# Designing a minibinder for U-scoloptoxin(16)-Er10a

This site on U-scoloptoxin(16)-Er10a, from the centipede Ethmostigmus rubripes, poses a mixed chemical problem. A strand edge and a neighbouring loop present polar backbone groups among nonpolar side chains, with charged residues nearby. A binder has to cover the greasy surface while making up for the hydrogen bonds to water that it displaces.

Target sequence: GERQYKTESRNGKCVGEDDQLHAPTEVWYNDNDCSEHTCVNDDTGYYEIIRRCTLIAYPDECHMINGTGPRYPQCCCKVTCELD

Starting binder, 77 residues: GGKEKKTFNTEPSDEGEEIFNKMYAELEEESKKEKDKKKMEKIMNEKLKELKKVSTSEEEFQNLKNFAEVILKILLK

Folding the sequences together gives this model.
């Protein structure tokens, strides 16, 4: 899912969740938790957009398997279902 | 019969996640009361219309639709 958070700013950049400065429109990744981060700004302030893997409901015939890549969104777990 | 595996990549927005999970809950509840295929298909189709409106791409929507259809088949079994 995607969430937007108002952030502190310094020198016209977002202070990201990683405690680093990122310019508006910059995209960065935390491969430890499989998230994508973006700095944006408007006339009300600076914001960090964070996209994380989604957990959606599924029946017992389905289960999660590991993702196929090292970086969001390919690192997100997949759902595989067994059908008779 | 033999078993078939289907794998899904679904990463909806938070609004899409909420709609999908509500759809699943309604389908599951209906399947426990009465396995009325037409009624359950109506539930699914109404929620898929909502999901289409909030999906960021056609690919995202089609992945969610394909997953919903598999879930329906499972719940009707």
């Amino acid at each position: 899912g995607e969430r937007q958070y108002k952030t502190e700013s310094r020198n016209g950049k977002c202070v990201g969740e990683d405690d680093q400065l990122h310019a508006p429109t910059e995209v960065w990744y935390n491969d430890n938790d499989c998230s994508e981060h973006t700095c944006v700004n408007d006339d009300t302030g600076y914001y960090e957009i964070i996209r994380r893997c989604t957990l959606i409901a599924y029946p017992d015939e389905c289960h999660m398997i590991n993702g196929t890549g090292p970086r969001y969104p390919q690192c997100c777990c997949k759902v595989t279902c067994e059908l008779d | 019969g033999g078993k078939e595996k289907k794998t899904f990549n679904t990463e909806p927005s938070d609004e899409g996640e909420e709609i999908f999970n509500k759809m699943y809950a309604e389908l599951e509840e209906e399947s426990k009361k009465e396995k009325d295929k037409k009624k359950m298909e109506k539930i699914m189709n109404e929620k898929l219309k909502e999901l289409k409106k909030v999906s960021t791409s056609e690919e995202e929507f089609q992945n969610l639709k394909n997953f919903a259809e598999v879930i329906l088949k499972i719940l009707l079994k």

The structures and each change's effect on binding are computational predictions, not measurements.

At the start, the binder's first strand pairs with target V79, C81 and L83. The following loop and helix 1 lie along the target loop from T54 to P59, and helix 3 reaches both that loop and the target strand. Each variant is made from the running best and compared with it. Changes always refer to binder residues.

1. K78 of the target touches binder loop residue N9, and target I56 touches F20 in helix 1. With N9->S and F20->V, the variant ranks about level with the start, and neither change is kept. Serine still meets target K78, while the smaller valine only grazes target I56, which suggests that the aromatic ring is dispensable.

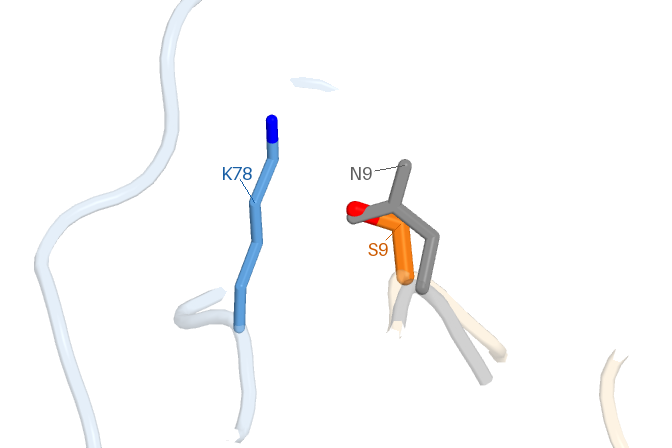
N9->S is shown beside target K78, with the old side chain gray, the new one orange and the target blue. In every panel, a dashed line is a polar contact in that particular model; a bond that most other predictions lack is treated as absent in the text.

2. K5->R changes a strand residue lying against target E82, and T10->Q a loop residue touching target I56. The predicted effect is negative, so the start remains the running best. Arginine forms a salt bridge with target E82, and glutamine hydrogen-bonds to target T54 and C77, but binder P12 loses its hold on target T54. The new bonds may not repay the cost of taking polar groups out of water, though neither change is tested alone.

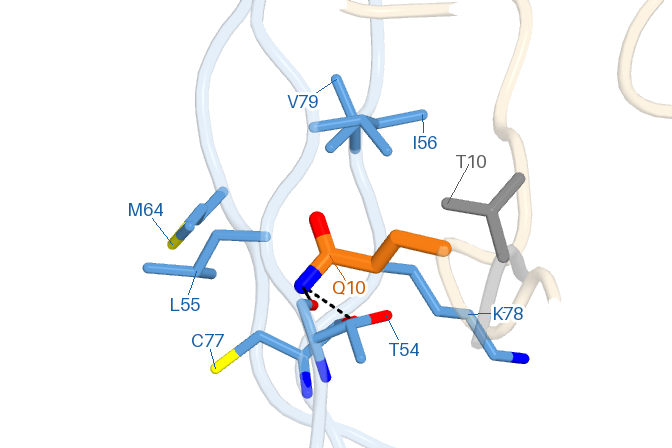
T10->Q is shown among target T54, I56, C77 and V79.

3. This variant combines F8->W, E11->V and E17->Q. Binder F8 pairs with the backbone of target V79 and touches C81; E11, in the loop, hydrogen-bonds to target T54 and touches C53 and C76; E17, in helix 1, meets target T54 and I56. The ranking hardly moves, and the changes are dropped. Tryptophan repeats the phenylalanine contacts, valine bonds to target T54 through its backbone, and glutamine bonds to the backbone of target L55. Gains and losses may cancel.

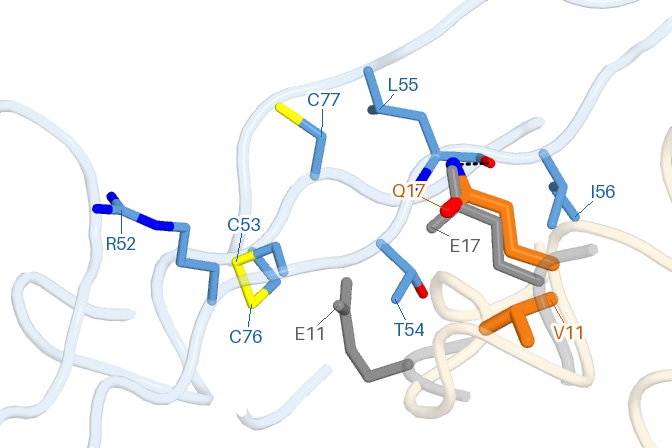
E11->V and E17->Q are shown with target C53, T54, L55, I56 and C76.

4. K5->N and E17->N shorten the strand residue beside target E82 and the helix residue against target T54 and I56. The predicted effect is neutral, and neither is carried forward. Binder N5 makes only faint contact, while N17 hydrogen-bonds to the backbone of target L55. Binder K3 picks up a salt bridge with target E82, perhaps standing in for the lost lysine.

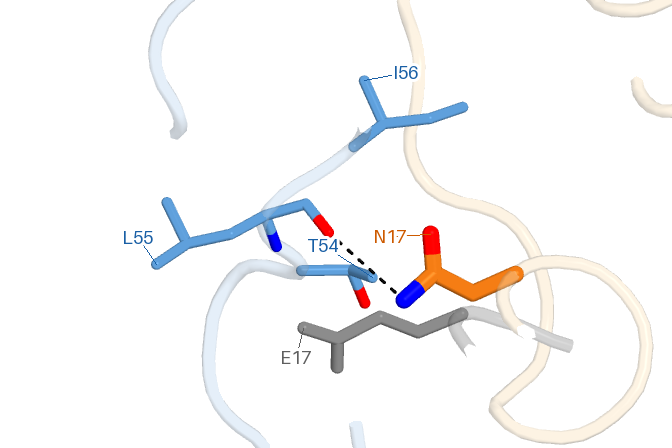
E17->N is shown next to target T54, L55 and I56.

5. G2->E, E4->V and Y24->W come together. Binder G2 skims the target's C-terminus, E4 pairs with the backbone of target L83, and Y24 in helix 1 covers target A57, Y58 and P59. The variant ranks about the same and is set aside. Each new residue keeps its predecessor's contacts, probably because the strand pairing uses only backbone atoms and either aromatic ring can cover the loop.

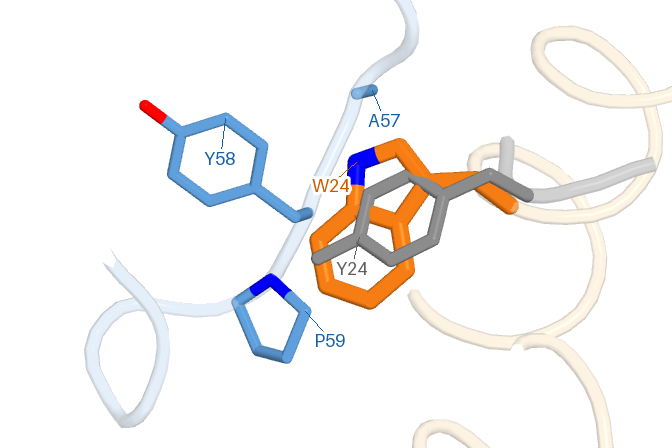
Y24->W is shown with target A57, Y58 and P59.

6. P12->L replaces a loop proline on target T54 and I56, and I74->W a helix 3 residue on target P59, E61 and L83. Together they are predicted to destabilize the complex and are discarded. Leucine gains a backbone bond to target G1 but leaves I56; tryptophan gains a hydrogen bond to target E61 but leaves L83. The binder strand also loses contacts with target T80. Poorer nonpolar fit or a looser loop could be responsible.

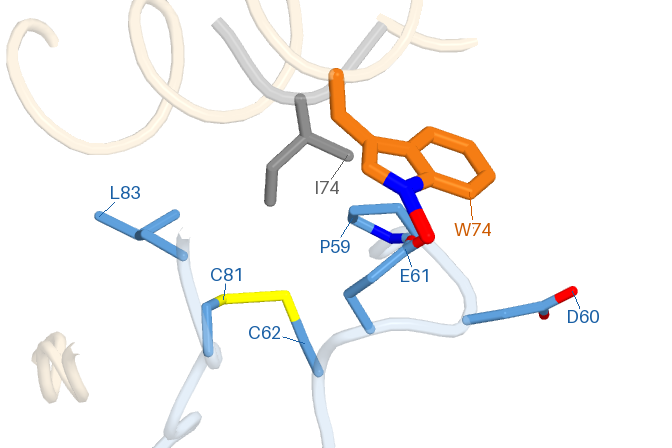
I74->W is shown among target P59, E61, C81 and L83.

7. E11->I and E17->Q remove the acidic groups near target T54, and N66->G alters a helix 3 residue with no lasting target contact. This variant ranks higher and becomes the running best. Isoleucine only brushes target T54, glutamine bonds to the backbone of target L55, and binder N9 gains a hydrogen bond to target K78. Shedding charge may help, but the similar changes in variant 3 bring no gain, so the contacts leave this result unexplained.

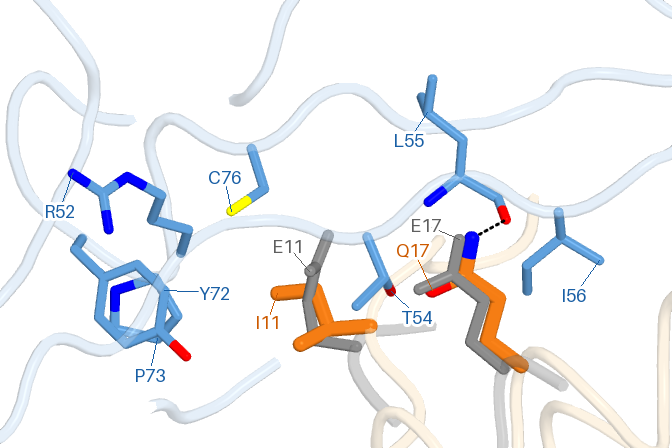
E11->I and E17->Q are shown with target R52, T54, L55, I56 and C76.

8. The changes are G2->K, near the target's C-terminus; T7->Q, where the strand threonine touches target K78 and hydrogen-bonds to T80; and Q17->F, where glutamine bonds to target L55. The variant ranks lower and is not kept. Binder Q7 and F17 both touch the target without those hydrogen bonds, and binder N21 loses its bond to target A57. Forfeiting these polar links is a plausible cause.

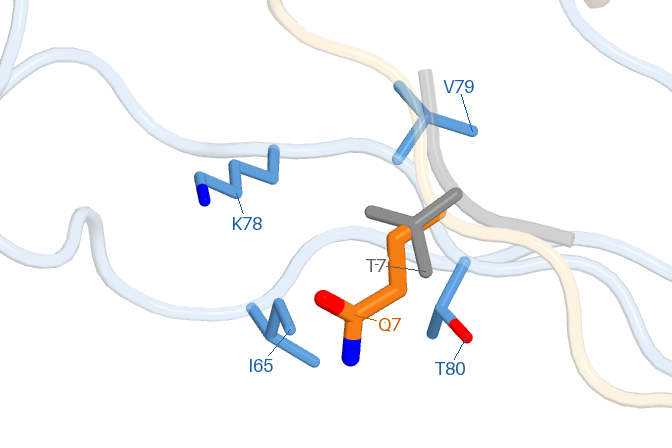
T7->Q is shown near target I65, K78, V79 and T80.

9. T10->V, I11->P and Q17->E act on the loop and helix 1. In the running best, T10 bonds to the backbone of target C77, I11 grazes target T54, and Q17 bonds to target L55. The predicted effect is positive, and all three are carried forward. Valine and proline both rest against target I56, the proline backbone bonds to target T54, and glutamate retains the glutamine's contacts. Better coverage of target I56 by a stiffer loop may explain the gain.

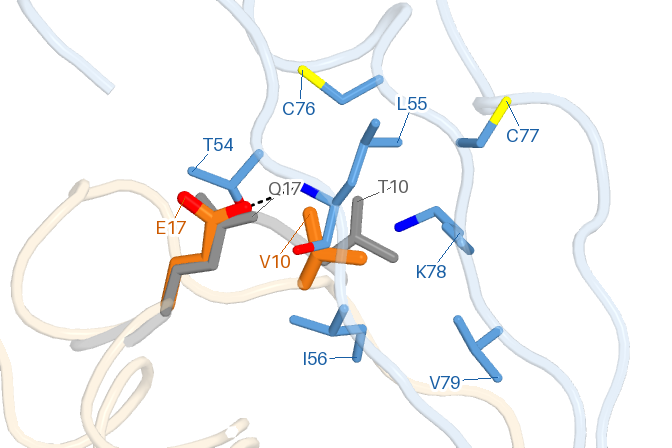
T10->V and Q17->E are shown with target T54, L55, I56 and C77.

10. K6->H and F8->Y alter strand residues that pair with target C81 and V79, respectively; the lysine also touches target L83. Predicted stability is essentially unchanged, and the running best stands. All those contacts survive, again suggesting that the backbone matters more than the side chain at these positions.

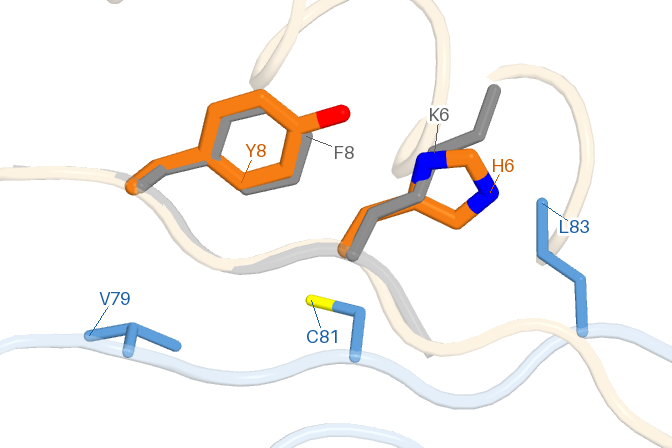
K6->H and F8->Y are shown alongside target V79, C81 and L83.

11. V10->Q and F20->V change a loop residue and a helix residue that both lean on target I56. The pair is predicted to stabilize the complex and joins the running best. Glutamine touches target T54 and bonds to the backbone of target I56, while V20 keeps contact with that isoleucine. Neither residue brings a gain in its earlier setting (variants 1 and 2), so their value probably depends on context, perhaps on binder P11 or on each other.

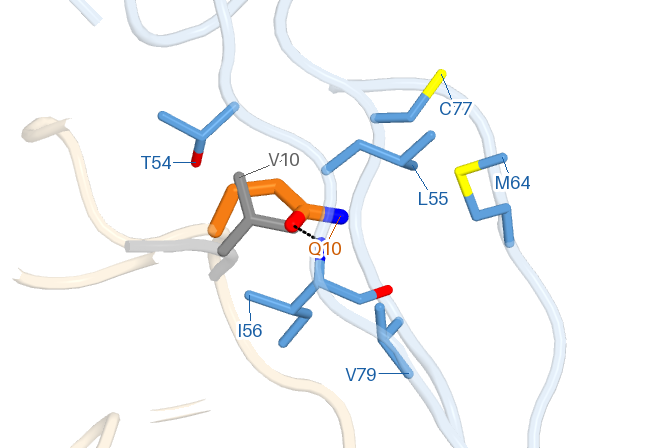
V10->Q is shown among target T54, I56, M64 and V79.

12. N21->L removes a helix 1 amide that bonds to the backbone of target A57, and K77->T removes the binder's terminal lysine, which forms a salt bridge with target D84. The predicted effect is strongly negative, and both are dropped. Leucine touches target I56 and A57 but cannot replace the hydrogen bond, and threonine makes no steady contact. Binder I71 also leaves target P59. Losing the polar anchors is the likely cost, though their shares cannot be separated.

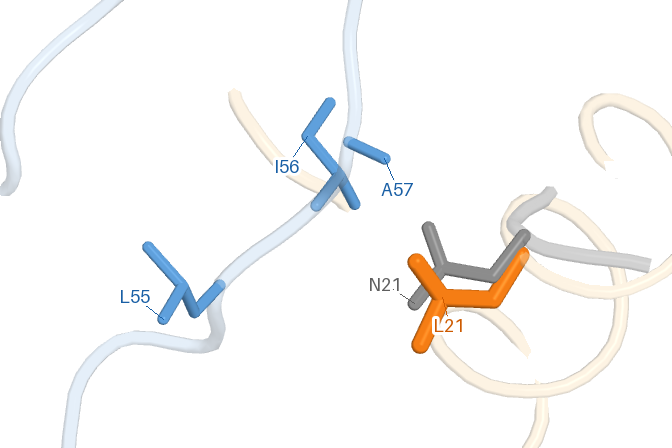
N21->L is shown next to target L55, I56 and A57.

13. Q10->M replaces the loop glutamine on target T54 and I56, and E17->Q the helix glutamate on target T54 and L55. The variant ranks slightly higher and becomes the running best. Methionine gives up the hydrogen bond but reaches across target T54, L55, I56, M64, C77 and V79. Since the contacts at binder position 17 do not change, the small gain may come from a flexible nonpolar chain fitting this largely hydrophobic patch.

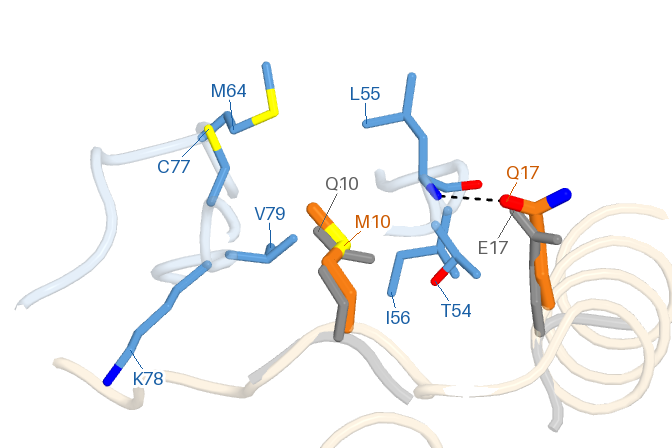
Q10->M and E17->Q are shown with target T54, L55, I56, M64, C77 and V79.

14. F67->Y and I71->W enlarge helix 3 residues, the first touching target I56 and Y58 and the second target P59. The result ranks lower, so neither is kept. Tyrosine adds contact with target V79 and a bond to the backbone of target A57, and tryptophan stays on target P59. However, binder Y24 leaves target Y58, and binder K77 loses its salt bridge with target D84. The extra bulk may displace neighbouring interactions.

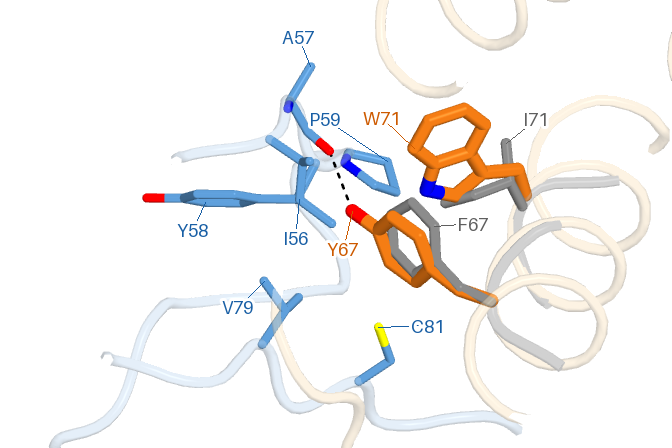
F67->Y and I71->W are shown with target I56, A57, Y58, P59 and V79.

The best design overall is variant 13, which ranks far above the start and has a confidently predicted interface. It differs from the start by T10->M, E11->P, E17->Q, F20->V and N66->G.

Final sequence: GGKEKKTFNMPPSDEGQEIVNKMYAELEEESKKEKDKKKMEKIMNEKLKELKKVSTSEEEFQNLKGFAEVILKILLK

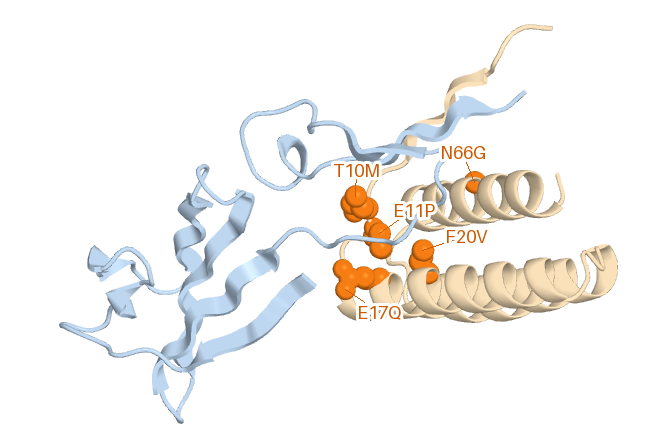
The whole final complex is shown with the target pale blue, the binder pale orange and the side chains that differ from the start as orange spheres.

For this target, the predictions favor a strand whose positions 4, 6 and 8 pair with the backbone of target L83, C81 and V79, with some freedom of side chain. In the binder loop they favor proline at 11 and, narrowly over glutamine, methionine at 10 to span the patch around target I56 and M64. Valine suffices at binder position 20, and either tyrosine or tryptophan serves at 24. Binder F67, V70, I71 and I74 complete the nonpolar face.

The favored designs also keep specific polar links: binder T7 to target T80, D14 to target R3, glutamine or glutamate at 17 to target L55, N21 to target A57, and K77 to target D84. Although every variant carries several changes, the predictions argue against trading such links for simple surface contact, and against crowding helix 3 with larger aromatic side chains.